Edits to a minibinder against a Carboxydothermus islandicus metal-binding protein

The starting design was a helical minibinder of 70 residues, set against helices and strands of a metal-binding protein from Carboxydothermus islandicus. All structures and binding outcomes described here came from computational prediction, and none was measured.

Target sequence: MVSVKNYLELCQIAKDLGAEDAKIISTEQVVTAPWVTLKCRYGCDSYNATHCCPPRTPSYKETREILNSYHYGVLIMTNSLPRTTPLVVKIEREIFLRGFYKAFGLGAGPCKLCTECNLERCRHPLEARPSMEACGIDVYATARAAGFNLEVLRDKEEQETCFGLILIE

Starting binder sequence: MDEFFDLIIRMNEEQAKALIQEPEVKERLKGVDMPLNTSSNITNAVGLQLDTFSEEEKRRLIAFAREQLQ

Predicted complex (target, then binder):
Amino acid sequence: MVSVKNYLELCQIAKDLGAEDAKIISTEQVVTAPWVTLKCRYGCDSYNATHCCPPRTPSYKETREILNSYHYGVLIMTNSLPRTTPLVVKIEREIFLRGFYKAFGLGAGPCKLCTECNLERCRHPLEARPSMEACGIDVYATARAAGFNLEVLRDKEEQETCFGLILIE
Amino acid sequence: MDEFFDLIIRMNEEQAKALIQEPEVKERLKGVDMPLNTSSNITNAVGLQLDTFSEEEKRRLIAFAREQLQ
């Protein structure tokens, strides 16, 4: 049986690896919505350009089904968009090594591992991870549901606040 | 998983700050060496103490948490 202390240790691991903050959340707190990929489609230069961009990523409905196969995740906060997905990948690996065989990370922003994505075969399958938004997750609503005070974060906004999610089990 | 834990991870900053004012929680958090000013720090600190609450204390704190989350 996995104890609460085991989950809290994963948050400390995330912070030790460089997350500004980390919190355990229930996957029920993750907000999915059909409108989210519109932001990706029109707010991102990378639409359909990589394995990690819509329409190649799970739809919001598929993402809900995936989330329902888990119970908990680690929601991490960072102050750097380019650092977020690499950090998510590192945390995912640490969680996996602790016996959580389904561990899987969702990052922030488009994949930038290659100059041009090989759409037939990803060259970096262990490092490439889609963003939460690319999977139809409303990041703002999810962070708010998890209890982050987004008004205080906005007031200190000279830093770019980003979130990542590592599904645990 | 612990029902109280499932409730406290849903708390925002104001709700979590109200939780740490409850007598049972305040007692367990005496001398804790972390800021109790964010929902993440509060839920982590309370989470580490979950095994120290009696069943009666947990029932009361669960009721409190449910009221806060309404």

The binder's first helix lay across target Val4, Leu8, Tyr72 and the stretch from Lys23 to Gln29. Its fourth helix met target Val4, Leu8, Asp21, Lys23 and Gly147, and its Glu13 hydrogen bonded to target Asn149. Each variant was made from, and compared with, the best design up to that point, called the parent sequence.

Phe5Gln replaced a ring in the first helix that rested on target Val4, Leu8 and Ile24. The variant was predicted to bind far more weakly. It had no reliable placement on the target, probably because a polar amide was a poor substitute for a ring on this hydrophobic patch.

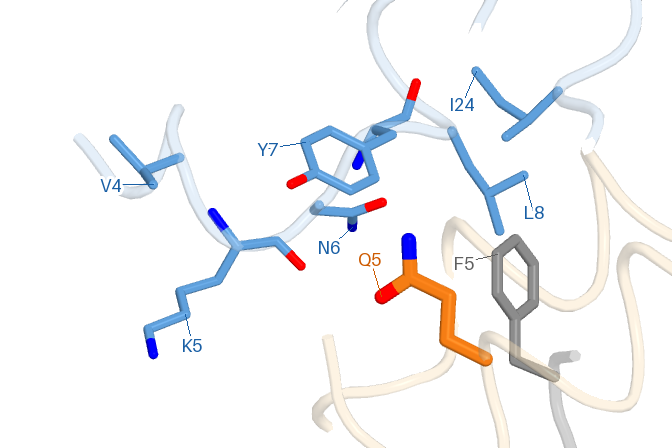
Phe5Gln near target Val4, Leu8 and Ile24, with the old side chain in gray, the new one in orange and target residues in blue. The close-ups each come from a single predicted structure, whose polar contacts are dashed; a bond that most other predictions lack is treated as absent in the text.

Leu48Gln changed a fourth-helix residue that lay against target Leu8. This variant ranked better and became the parent sequence. Gln48 still touched Leu8, while binder Ser39 lost its hydrogen bond to the Gly147 backbone and binder Asn44 eased away from Leu8. These contacts did not explain the gain, though a partly exposed position may have suited a polar side chain.

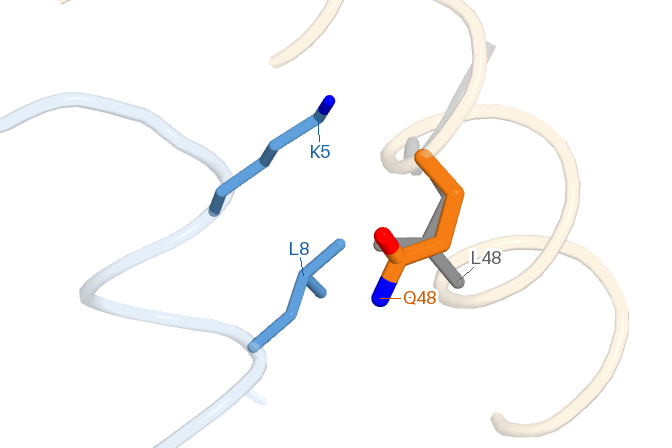
Leu48Gln beside target Lys5 and Leu8.

Ser39Lys/Asn44Asp altered the same helix. Ser39 had hydrogen bonded to target Lys23 and sat against Gly147, while Asn44 only grazed Leu8 and Lys15. The modelled interaction got much weaker, and no dependable pose emerged. A long cation beside Lys23 or a carboxylate near Leu8 could each have been responsible.

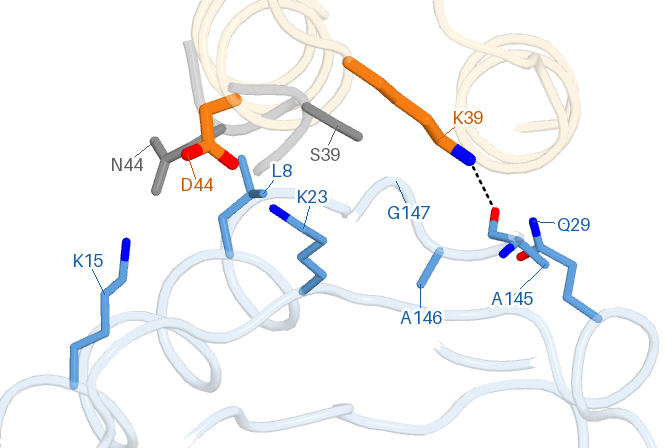
Ser39Lys/Asn44Asp with target Leu8, Lys15, Lys23 and Gly147.

Ser39Tyr/Ser40Phe put aromatic rings in place of Ser39 and its neighbor, which hydrogen bonded to target Asp21 and leaned on Lys23. The result was a far poorer predicted binder, with an uncertain position on the target. The rings probably needed more room than the serines had occupied, and neither could be blamed alone.

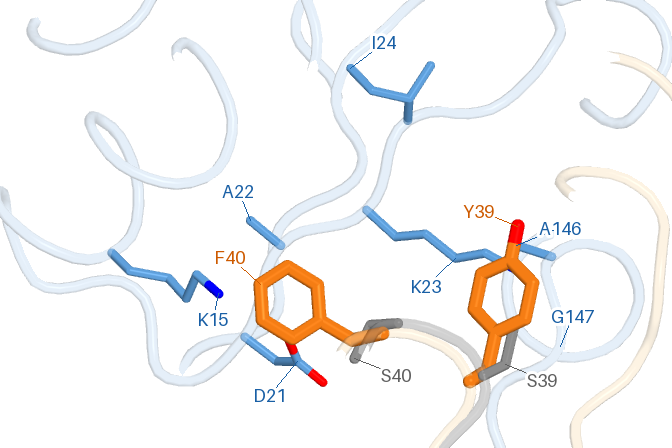
Ser39Tyr/Ser40Phe laid onto the parent's pose, near target Asp21, Lys23 and Gly147.

Arg10Asn shortened a first-helix residue that, in the parent sequence, formed a salt bridge with target Glu28, hydrogen bonded to Ser26 and touched Gln29. It ranked far worse. No convincing complex was found, and asparagine likely lacked both the reach and the charge to pair with Glu28.

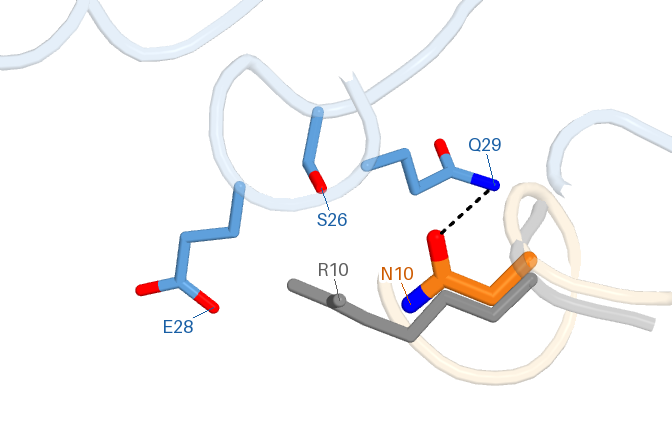
Arg10Asn with target Ser26, Glu28 and Gln29.

Phe5Ile exchanged the ring on target Val4, Leu8 and Ile24 for a branched aliphatic side chain. Predicted binding was much weaker, without a trustworthy pose. Taken with the glutamine result, this suggested that the patch needed the size or flat shape of phenylalanine as well as its hydrophobicity.

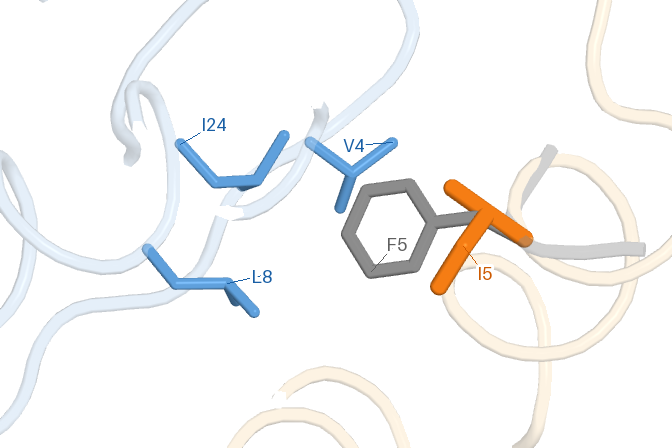
Phe5Ile facing target Val4, Leu8 and Ile24.

Ser39Tyr/Asn44Asp combined edits to the serine by target Lys23 and Gly147 and the asparagine near Leu8 and Lys15. This variant ranked far worse and could not be placed with confidence. Crowding at position 39 and charge at position 44 were both plausible causes, and the pairing did not separate them.

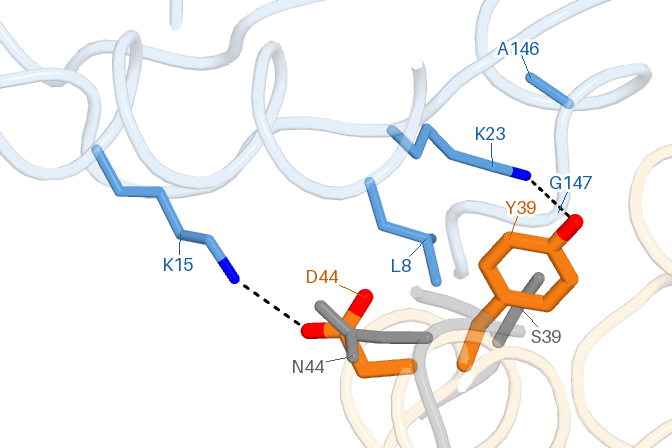
Ser39Tyr/Asn44Asp near target Leu8, Lys15, Lys23 and Gly147.

Ser39Ala/Asn44Phe removed the hydroxyl that bonded to target Lys23 and put a ring where asparagine had skimmed Leu8 and Lys15. The variant was predicted to bind more tightly, and both edits were carried forward. Ala39 kept the contact with Gly147 without the hydrogen bond, and Phe44 settled against Leu8. Added hydrophobic burial was a likely benefit, although neither edit was tried alone.

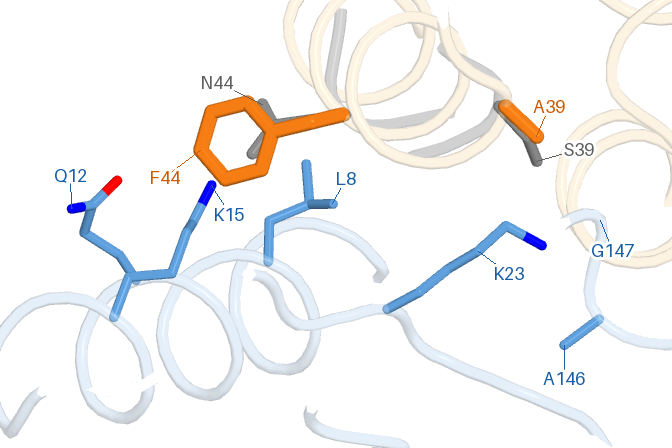
Ser39Ala/Asn44Phe with target Leu8, Lys15, Lys23 and Gly147.

Ser40Leu replaced a serine that now hydrogen bonded to both target Asp21 and the Ala22 backbone, besides touching Lys23. The modelled interaction became far weaker, leaving no reliable pose. Leucine could make neither side-chain bond and probably crowded the strand, a reading that also fitted the earlier variant containing Phe40.

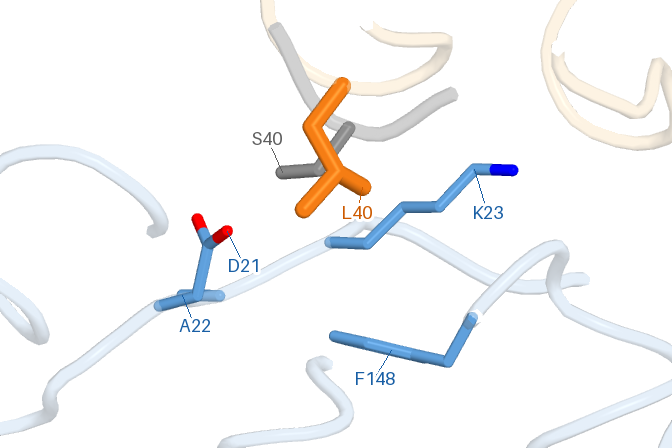
Ser40Leu against target Asp21, Ala22 and Lys23.

Asn12Met changed a binder loop residue that had only slight contact with target Gly147. It gave a much poorer predicted binder with no well-defined placement. So small a contact did not account for the loss, and asparagine may instead have helped shape the binder's own loop.

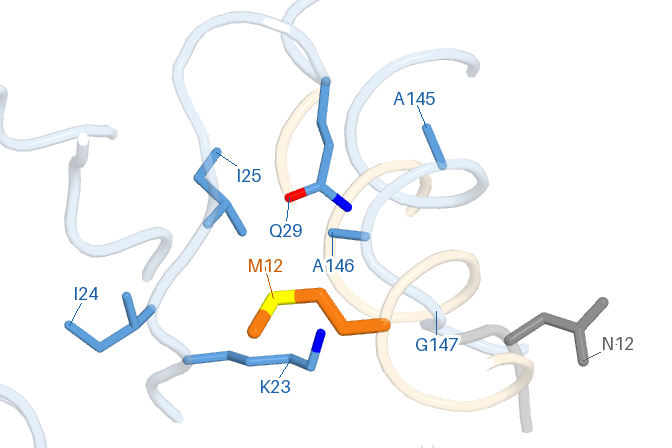
Asn12Met laid onto the parent's pose, near target Lys23, Ala146 and Gly147.

Ala39Arg lengthened the side chain resting on target Gly147. The variant ranked far worse, and its pose was unreliable. There was probably too little room for arginine, and its charge would have been close to target Lys23. The earlier variants with lysine or tyrosine here were consistent with a size limit.

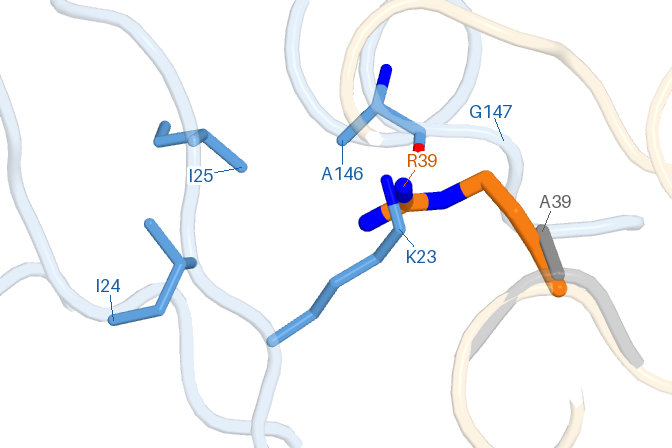
Ala39Arg laid onto the parent's pose, beside target Lys23, Ala146 and Gly147.

Ala39Gly removed the methyl group that met target Gly147. It was predicted to bind much more weakly. The complex still had a pose, but Gly39 only brushed Lys23 and Gly147. The methyl likely filled a small gap, and glycine may also have loosened the helix.

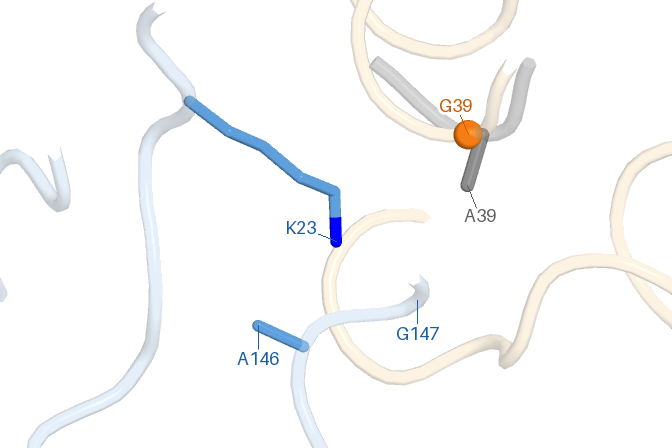
Ala39Gly with target Lys23, Ala146 and Gly147.

Asn12Tyr placed an aromatic ring at the loop position that grazed target Gly147. The modelled interaction weakened greatly, with no credible pose. As with methionine, the contacts offered no explanation, but both results fitted a loop that depended on a small polar residue.

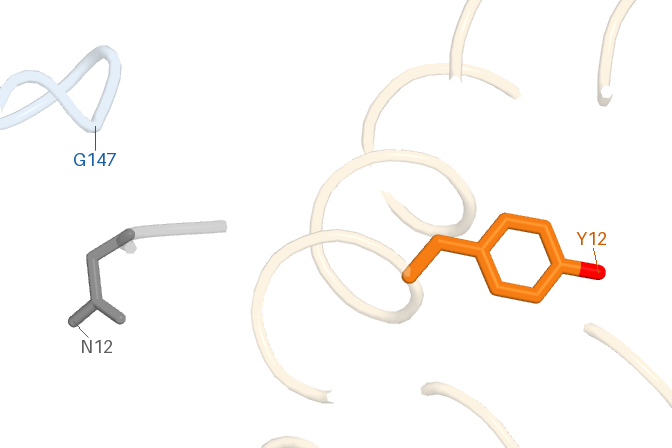
Asn12Tyr laid onto the parent's pose, near target Gly147.

Met11Phe edited the adjacent loop residue, which lightly touched target Lys23, Ala146 and Gly147. This was a better predicted binder, and it became the parent sequence. Phe11 made the same faint contacts, while binder Phe44 gained a contact with target Cys11. The benefit may have been indirect, perhaps through a small shift in how the binder sat.

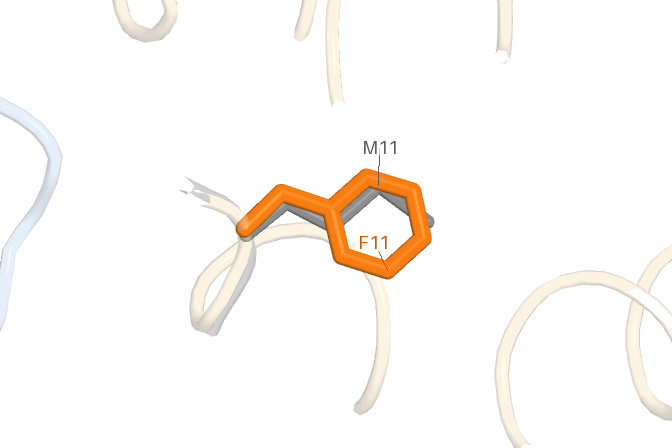
Met11Phe, with no target residue close enough to be drawn.

Met1Trp enlarged the binder's first residue, which lay on target Tyr7 and Tyr72. It ranked far worse and yielded no dependable complex. The rigid indole probably could not fit against the tyrosines as flexible methionine had.

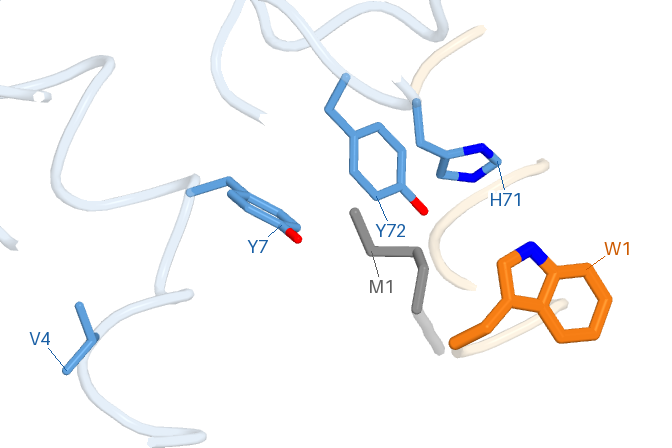
Met1Trp with target Val4, Tyr7, His71 and Tyr72.

Phe44Trp/Gln48Ile changed the ring on target Leu8 and Cys11 together with the glutamine that by then scarcely reached Lys5 and Leu8. Binding was predicted to be far weaker, and the placement was uncertain. Tryptophan may have been too large, or isoleucine may have been unsuited to a position where glutamine had outranked leucine.

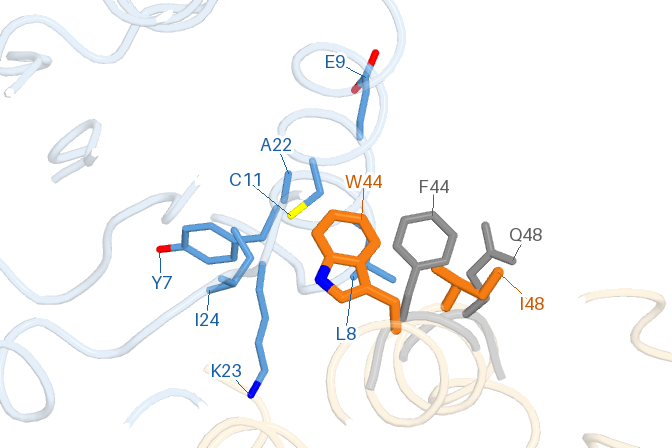
Phe44Trp/Gln48Ile laid onto the parent's pose, near target Tyr7, Leu8 and Cys11.

The best design overall carried Met11Phe/Ser39Ala/Asn44Phe/Leu48Gln. It ranked far better than the starting design, and its interface was predicted with confidence.

Final binder sequence: MDEFFDLIIRFNEEQAKALIQEPEVKERLKGVDMPLNTASNITFAVGQQLDTFSEEEKRRLIAFAREQLQ

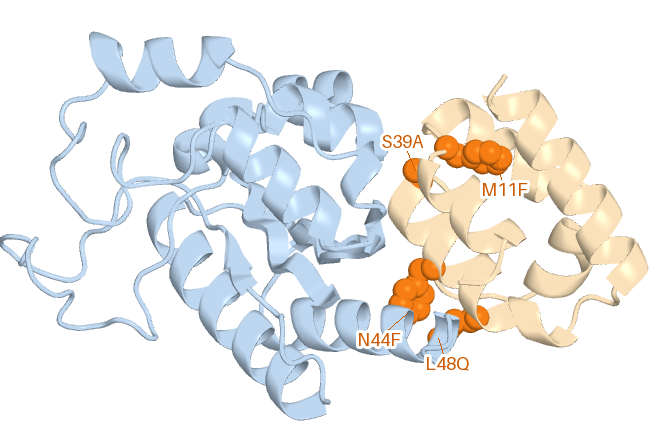
The whole final complex, with the target in pale blue, the binder in pale orange and side chains that differ from the start as orange spheres.

The predictions favored a binder that covered target Val4, Leu8 and Cys11 with Phe5 and Phe44, and kept flexible Met1 against Tyr7 and Tyr72. Beside the target strand and Gly147 they favored small side chains: Ser40 to hydrogen bond with Asp21 and Ala22, and Ala39 to fill the narrow space. Arg10 supplied the long, positive partner for target Glu28. Phe11, Asn12 and Gln48 were also preferred, for reasons their direct contacts left unclear.

Other binder contacts were never varied, so their preferences remained unknown. These were Asp6 with target Tyr72, Ile9 with its backbone bonds to Lys23 and Gln29, Glu13 with Asn149, Thr43 with Lys23, and Leo50 with Val4. The predictions argued against bulk at binder positions 1, 12, 39 and 40, glycine at 39, losing the ring at 5, and a short, neutral side chain at 10. Asp44, Trp44 and Ile48 appeared only in paired edits that ranked far worse, so the case against each was less certain.